Client: My target is the bacterial UPF0102 protein CRIB_1856, and the site spans helices, strands and loops.

Target sequence: MNNIQKGRAGESIALRYLINNRANILETNYRINSGEIDIIAKINEELVFIEVKSRTSIKFGYPAEAVDYRKIRKIVNTAKYYILKNNLNNVPIRFDVIEIYLNDKKINHIVNAF

Starting antibody Fv: VH: QVQLVQSGAEVKKPGASVKVSCKASGYTFTSYIINWVRQAPGQGLEWMGEIDPGDGEVYYDEKFQGRVTMTRDTSISTAYMELSRLRSDDTAVYYCARSGPGGNMSLAYWGQGTTVTVSS VL: DIQMTQSPSFLSASVGDRVTITCRASQSVFRFLAWYQQKPEKAPKRLIYKASKLDSGVPSRFSGSGSGTEFTLTISSLQPEDFATYYCQQGAEEPLTFGQGTKLEIK

The predicted pose of the binder on its target:
């Protein structure tokens, strides 16, 4: 499975996980010129901006938990745009990461990841 | 053990340049942003800019744009900050600092500081 | 640029007191807020990141709260070694910016 196929499979799994846990999905693959967000959802009255990371197995994931600050900056800027455009300034907000381990079929949902 | 060790104190005349080094150890140097922060005597903390050691990309505070150059040498895990056309109000302690785990832009590890004194 | 304003700028308190320092951002920084302690002649030390996460080795008497534009650092029972200057710092966007500092004196 190449990196594009891993990404699509991971996003599909993450989306099902969120729906099964009663998240209200607002956007998928929300894109602006300066960035994108994989999933935007409402969970327990919080606006949640979600990055999905697909991995082959858990063994390859732990050292890669080092910060990708370039991607984080793009996600935060994209979230600011979404909030302004939709007049959501007074809604509680958080940023989550969902790690998908494709071979292990495991999901690691990191709340307030950044 | 993450450690940032900076070069020693410097005394400079106005108009000169200073280059401060910051040697990193105990982690993968190219995986975390190095920030430079200064503190004038009796004053608060002032962020100067950052460098991504992976590709050398920099972002400078506008106040220092045109006078500051941040570089790194990945073969010796060392970051550098050079400030040119020094003025007396550049007298400060200069810190390098690295981001921490958890994907935020906070400064988990700090060098010991380098005192730069600019006097005629 | 996001301006960070701390209150108070100076605080005098006794050992055992509960101390609260506030930090206000000129625009939302979400939870990208850190607190630092700096003692004389020393580099700053991070106490709290992500607004409320206690850094390793930091005593549990320190706590942080807030999101968006309003944040607090609380010391539940002030100790003599807590004499220092405290800074907040936003990490939501470059340039990273610090509050002006709160100098805490222990009587």
């Amino acid at each position: 499975m190449n990196n594009i196929q891993k990404g699509r499979a991971g996003e599909s799994i993450a989306l099902r996980y969120l729906i099964n846990n009663r998240a209200n999905i607002l956007e998928t693959n929300y894109r602006i010129n300066s960035g994108e967000i994989d999933i935007i959802a409402k969970i327990n009255e919080e606006l949640v901006f979600i990055e999905v990371k697909s991995r082959t197995s858990i063994k390859f994931g732990y050292p890669a938990e080092a910060v990708d600050y370039r991607k984080i900056r793009k996600i935060v800027n994209t979230a600011k745009y979404y909030i302004l455009k939709n007049n959501l300034n007074n809604v509680p907000i958080r940023f989550d990461v969902i790690e998908i381990y494709l071979n292990d079929k495991k999901i690691n949902h990191i709340v307030n990841a950044f | 053990q993450v450690q940032l060790v900076q070069s020693g104190a410097e005394v400079k005349k106005p108009g000169a340049s200073v280059k401060v080094s910051c040697k990193a150890s105990g982690y993968t140097f190219t995986s975390y942003i190095i920030n430079w922060v200064r503190q004038a005597p009796g004053q608060g903390l002032e962020w100067m800019g950052e460098i991504d050691p992976g590709d050398g990309e920099v972002y400078y505070d506008e106040k220092f744009q045109g006078r500051v150059t941040m570089t790194r040498d990945t073969s010796i895990s060392t970051a550098y900050m050079e400030l040119s056309r020094l003025r007396s109000d550049d007298t400060a302690v200069y810190y390098c600092a690295r981001s921490g785990p958890g994907g935020n832009m906070s400064l988990a590890y700090w060098g010991q500081g380098t005192t730069v004194t600019v006097s005629s | 640029d996001i301006q960070m304003t701390q209150s108070p700028s100076f605080l005098s308190a006794s050992v055992g007191d509960r101390v609260t320092i506030t930090c206000r951002a000129s625009q939302s920084v979400f939870r990208f807020l850190a607190w630092y302690q700096q003692k004389p002649e020393k580099a700053p030390k991070r106490l709290i990141y992500k607004a409320s996460k206690l850094d390793s080795g930091v005593p549990s008497r320190f706590s942080g709260s807030g999101s968006g534009t309003e944040f607090t650092l609380t010391i539940s029972s002030l100790q003599p070694e807590d004499f220092a200057t405290y800074y907040c710092q936003q990490g939501a966007e470059e340039p990273l910016t610090f509050g002006q500092g709160t100098k805490l004196e222990i009587k």

Consultant: Every structure and binding effect here is computed rather than measured. Numbering is sequential along each chain; binder residues are marked VH or VL, and the rest are the target's. Initially, VL F30 and VL F32 cover a hydrophobic patch around V76 and F95, VH I33 rests on Y69, and acidic side chains pair with R70, R73 and K80.

Client: Is VH G103->Y beneficial, detrimental or neutral?

Consultant: Strongly detrimental, by prediction. This CDR-H3 glycine only grazes I72. With tyrosine the complex has no reliable pose, so contacts cannot show why.

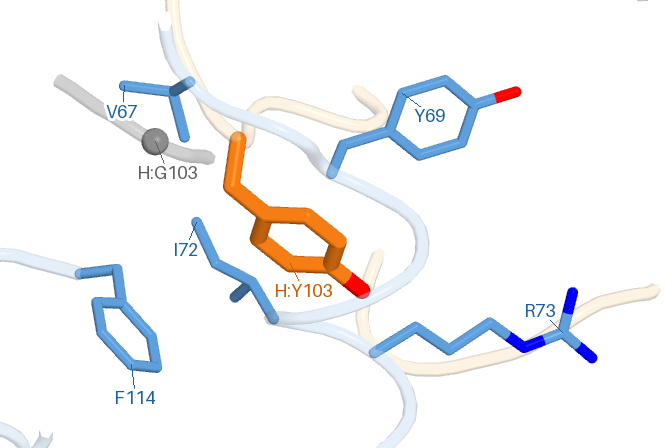
VH G103->Y near V67, Y69 and I72, with the old side chain gray, the new orange and target residues blue. Only one of the repeated predictions is pictured each time, with dashes for its possible hydrogen bonds; the discussion ignores those that don't recur across predictions.

Client: What follows from VH G100->V + VL A92->T?

Consultant: Decline, predicted to be steep. VH G100 has no lasting contact, while VL A92 in CDR-L3 brushes V76 and K80. The mutant fails to dock convincingly, perhaps because one larger side chain lacks room.

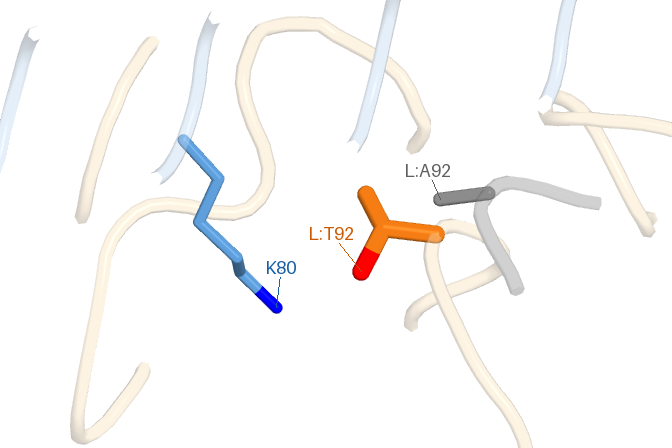
VL A92->T beside target K80.

Client: Would VH G103->N + VL K53->S hurt the binder's grip?

Consultant: No, it should improve it, and this mutant becomes the parent. Where glycine skims I72, asparagine lies against V67 and I72 and hydrogen-bonds to the D68 backbone. VL position 53 has no stable contact either way, though VL K50 gains packing on F114. The asparagine plausibly helps, but neither change is isolated.

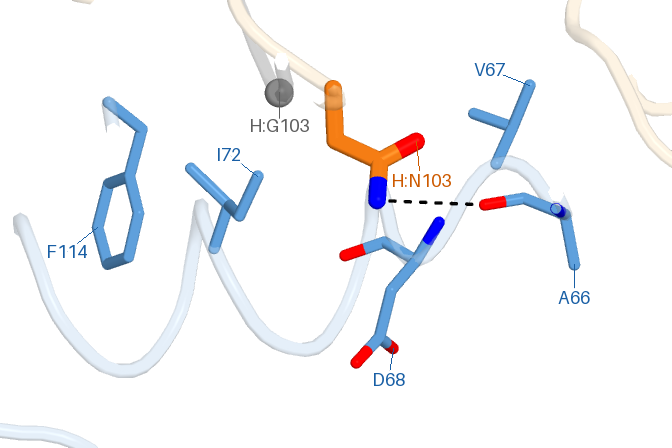
VH G103->N with target V67, D68 and I72.

Client: Does VH D55->E + VL A92->F make it stickier?

Consultant: No, far less sticky as modelled, with no dependable pose. In the parent, VH D55 forms a salt bridge with R70, and the VL A92 backbone hydrogen-bonds to R73. A longer acid or a bulky ring could upset that geometry.

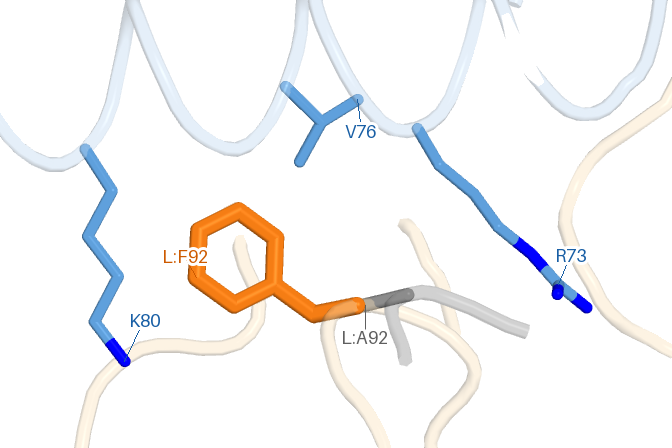
VL A92->F among target R73, V76 and K80.

Client: Is binding preserved with VH N103->Y?

Consultant: No, predicted binding falls sharply. The asparagine's contacts with V67, I72 and the D68 backbone give way to an uncertain placement. This parent apparently cannot accommodate the ring.

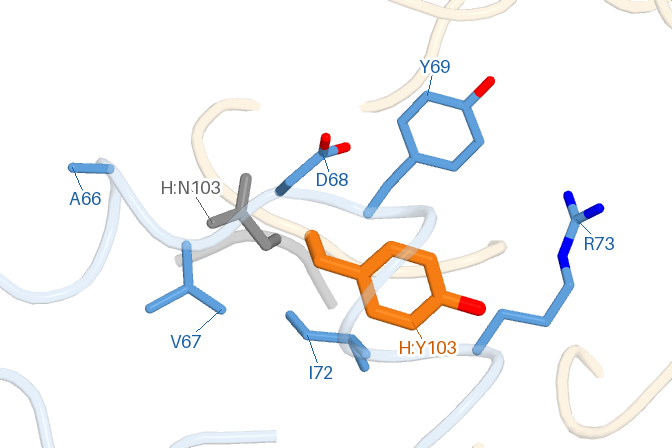
VH N103->Y near target V67, D68 and I72.

Client: Does VH E57->G + VL A92->K make a weaker binder?

Consultant: Yes, much weaker in the prediction, with no settled pose. VH E57 has no regular contact in the parent, while the VL A92 backbone bonds to R73. Lysine adds bulk and positive charge near R73 and K80. Crowding would fit threonine and phenylalanine too, though each comes with another change.

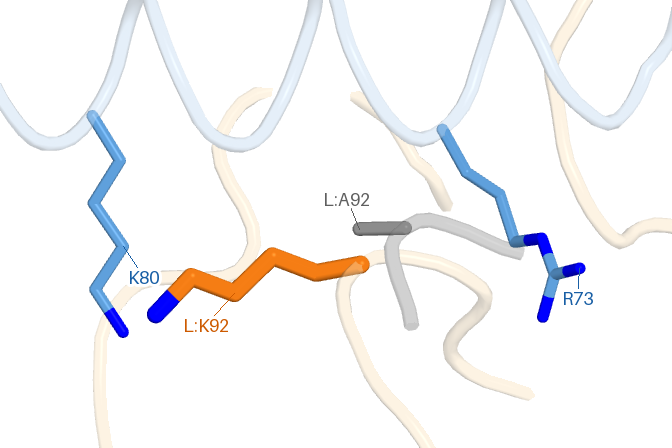
VL A92->K beside target R73 and K80.

Client: Which label suits VH S31->L + VH Y32->G: beneficial, detrimental or neutral?

Consultant: Detrimental, as computed. In CDR-H1, leucine trades serine's faint touch on V67 for one on A66, while glycine gives up tyrosine's packing against V67. That lost surface may be the cost.

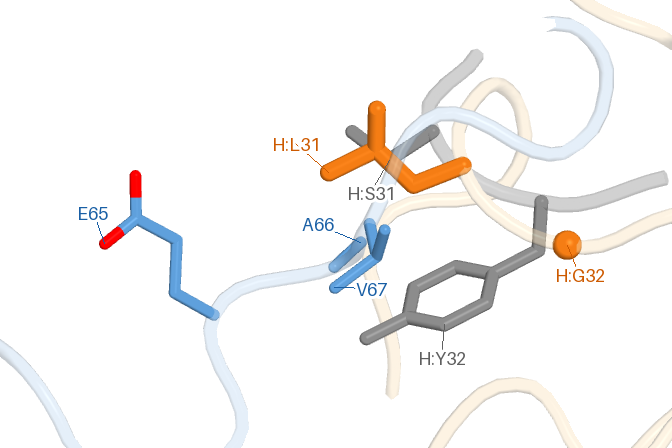
VH S31->L + VH Y32->G with target E65, A66 and V67.

Client: Can you sum up VL R31->D?

Consultant: Decline, and a large one is expected. This CDR-L1 arginine leans on N112 and hydrogen-bonds to it; the mutant has no credible pose. Shorter and oppositely charged, aspartate probably cannot substitute.

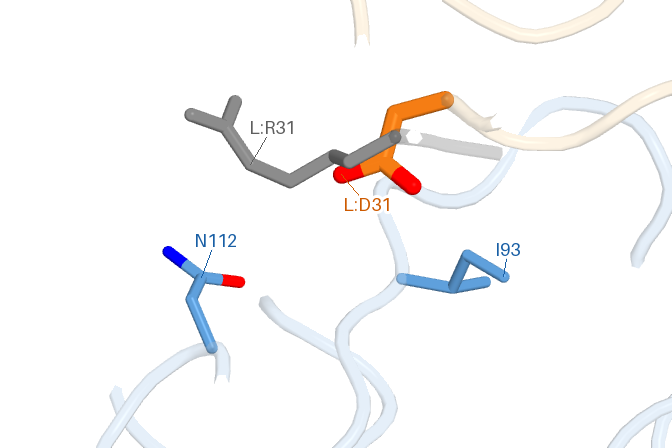
VL R31->D near target I93 and N112.

Client: Would VH P101->S + VH N103->Y loosen its grip?

Consultant: Yes, it is predicted to weaken binding greatly. The proline's light contact with E65 and the asparagine's hold on V67, D68 and I72 have no clear replacements, since the docking is uncertain. Any flexibility from serine fails to rescue tyrosine here.

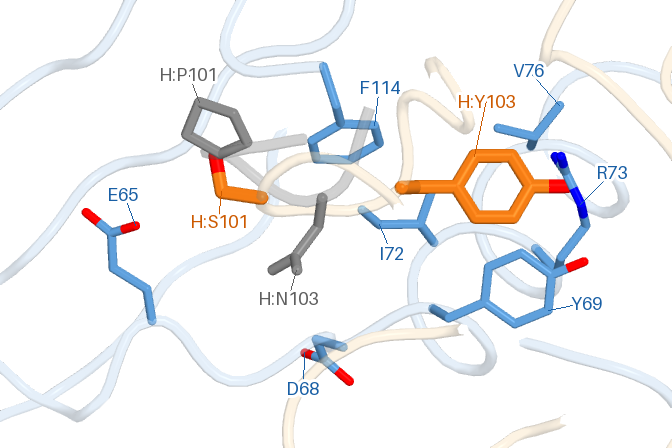
VH P101->S + VH N103->Y laid onto the parent's pose, near target E65, D68 and I72.

Client: Is VL K50->I stickier?

Consultant: No, the prediction is much less sticky, without a trustworthy pose. This CDR-L2 lysine hydrogen-bonds to the N112 backbone and lies along F114. Isoleucine's side chain cannot donate that bond, which likely matters.

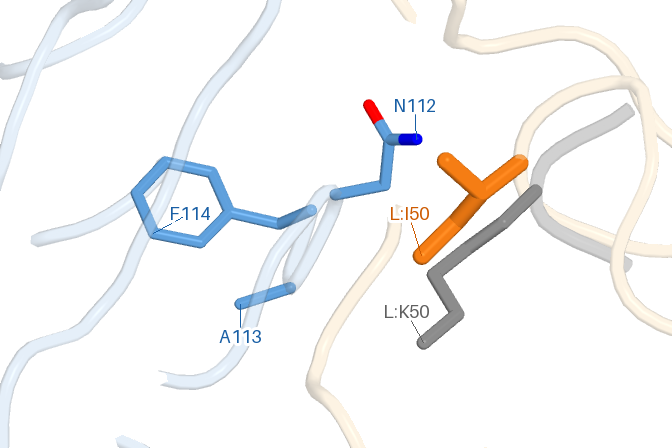
VL K50->I with target N112, A113 and F114.

Client: Does binding survive VH G54->K + VL F32->I?

Consultant: It is predicted to survive and improve, making this the parent. VH position 54 has no persistent contact before or after. The phenylalanine presses on I72, V76, F95 and F114, whereas isoleucine just reaches V76 and F114. These thinner contacts do not explain the gain.

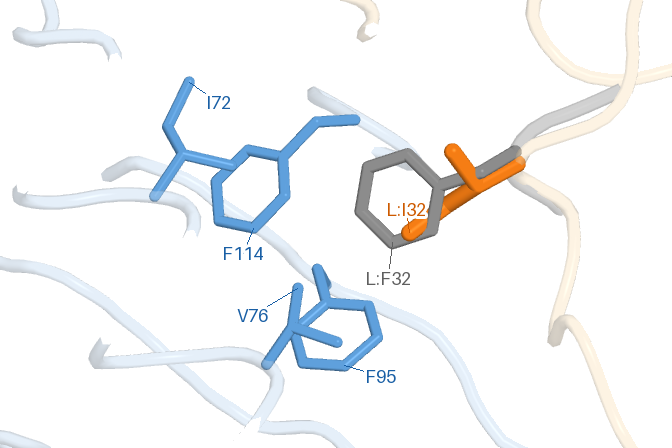
VL F32->I among target I72, V76, F95 and F114.

Client: Is VH N103->Y + VL E94->L a weaker binder?

Consultant: No, a stronger one as modelled, and both changes carry forward. The asparagine has no firm contact in this parent. Tyrosine nestles among V67, I72, V97, I110, A113 and F114 and hydrogen-bonds to E99, suiting a ring with a polar tip. Leucine keeps glutamate's packing on R73 without the salt bridge.

The pose shifts: VH E50 swaps a hydrogen bond to Y69 for a salt bridge with R73, VH Y32 and VH S99 settle against Y69, and VL R31 releases E46 and N112. Perhaps the smaller VL I32 now leaves tyrosine room, though VL L94 may also contribute.

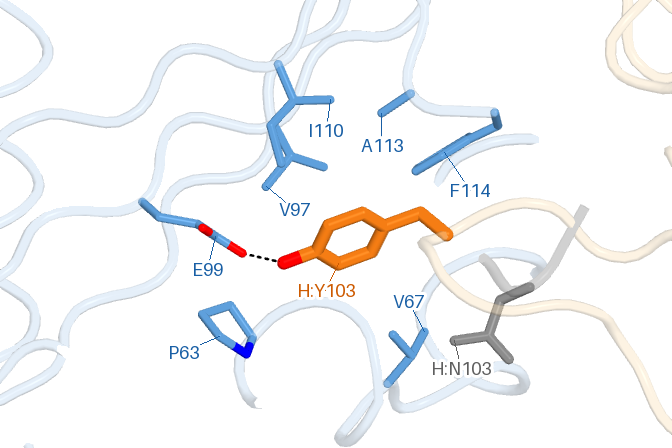
VH N103->Y with target V67, V97, E99, I110 and F114.

Client: Would you call VH Y103->N + VL F30->Y beneficial, detrimental or neutral?

Consultant: Severely detrimental, by prediction. Asparagine keeps none of VH Y103's contacts. VL Y30 retains V76, I83, I93 and F95 but loses K80. The pose moves, and new contacts with Y69, R73 and K80 do not compensate. Emptying the tyrosine's pocket is the likelier cause, but the changes are not separated.

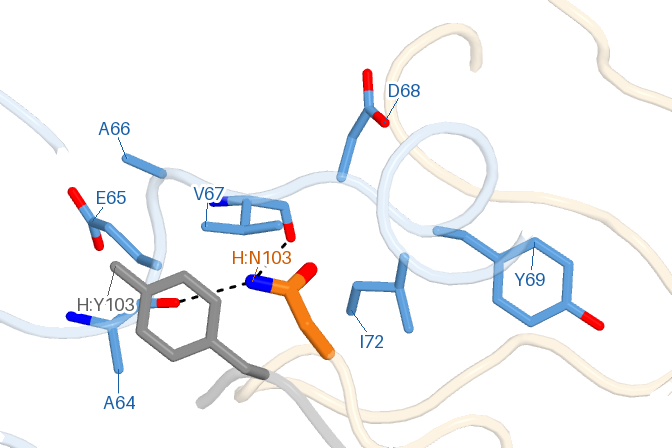
VH Y103->N near target V67, D68, Y69 and I72.

Client: What is your a verdict on VH G102->Y + VL S28->R?

Consultant: Decline, computationally. Glycine's backbone bonds to A64 and Y69 are replaced by ring packing on Y62 and P63. Arginine bonds to the N89 backbone, where serine only skirts K80. Meanwhile VH Y32 leaves Y69 and VL K50 leaves F114, suggesting a poor trade of central contacts for peripheral ones.

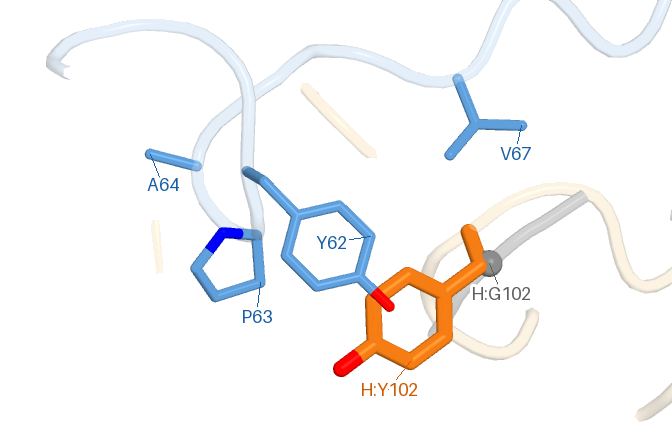
VH G102->Y beside target Y62, P63 and A64.

Client: Would VH Y32->N hurt its hold?

Consultant: No, binding is expected to stay about level, and the parent stays. Packing against E65 and Y69 becomes a hydrogen bond to Y69, seemingly an even exchange.

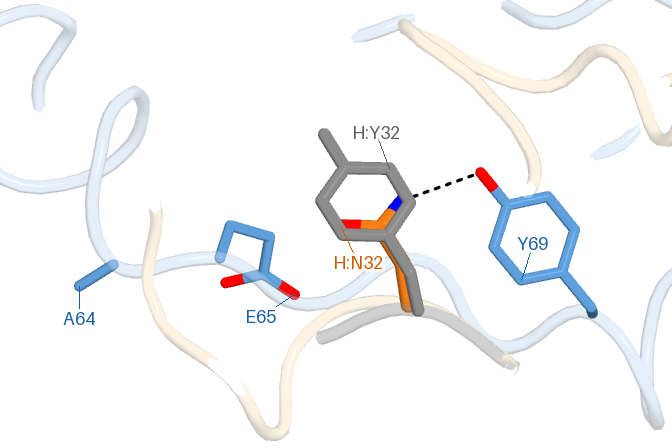
VH Y32->N with target A64, E65 and Y69.

Client: Does VH S99->P make it stickier?

Consultant: Yes, predicted stickier, so it is kept. Proline loses serine's hydrogen bond to Y69 but still rests against it. VH N104 gains packing on F114 and a bond to its backbone, and VH M105 meets R73, while VH Y32 stops packing on Y69 and VH D52 on R70. Proline may brace CDR-H3 in a favorable shape.

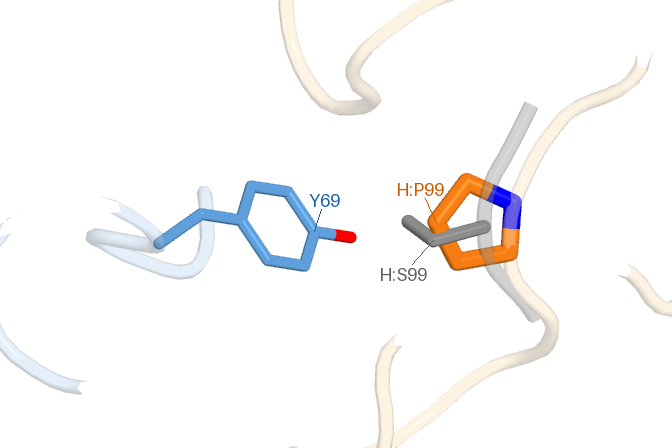
VH S99->P beside target Y69.

Client: Which design ranks highest overall?

Consultant: The one carrying VH G54->K + VH S99->P + VH G103->Y + VL F32->I + VL K53->S + VL E94->L. Its predicted binding far exceeds the start's, with a confidently modelled interface.

Its sequence: VH: QVQLVQSGAEVKKPGASVKVSCKASGYTFTSYIINWVRQAPGQGLEWMGEIDPKDGEVYYDEKFQGRVTMTRDTSISTAYMELSRLRSDDTAVYYCARPGPGYNMSLAYWGQGTTVTVSS VL: DIQMTQSPSFLSASVGDRVTITCRASQSVFRILAWYQQKPEKAPKRLIYKASSLDSGVPSRFSGSGSGTEFTLTISSLQPEDFATYYCQQGAELPLTFGQGTKLEIK

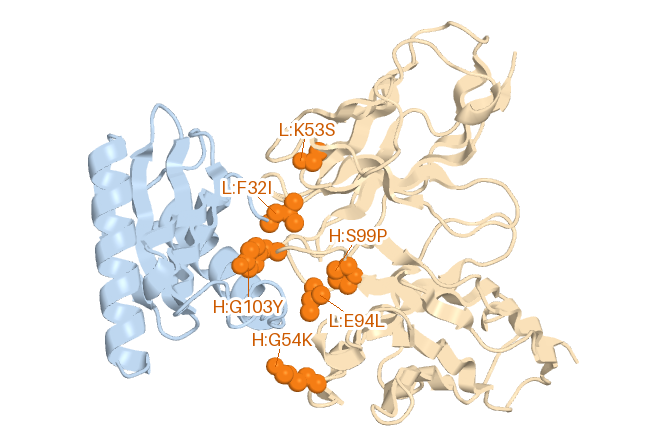
The whole final complex, with the target pale blue, the binder pale orange and changed side chains as orange spheres.

Client: What does this target want from a binder?

Consultant: The predictions favor aromatic anchors: VL F30 on the patch around V76, I83 and F95, and VH Y103 reaching V97, I110 and E99. That tyrosine is favored only in designs that also carry VL I32, VL L94 and VH K54. Nonpolar VH I33, VH P99 and VH M105 surround Y69. Acids answer the target's positive charges: VH D52, VH D55 and VH E57 at R70, VH E50 at R73, and VL E93 at K80. VL K50 and VH N104 supply hydrogen bonds to the target's C-terminal backbone.

The predictions disfavor isoleucine at VL 50 and aspartate at VL 31. Less certainly, because those changes come paired, they advise against enlarging VL A92 or VH G102, or stripping VH Y32 down to glycine.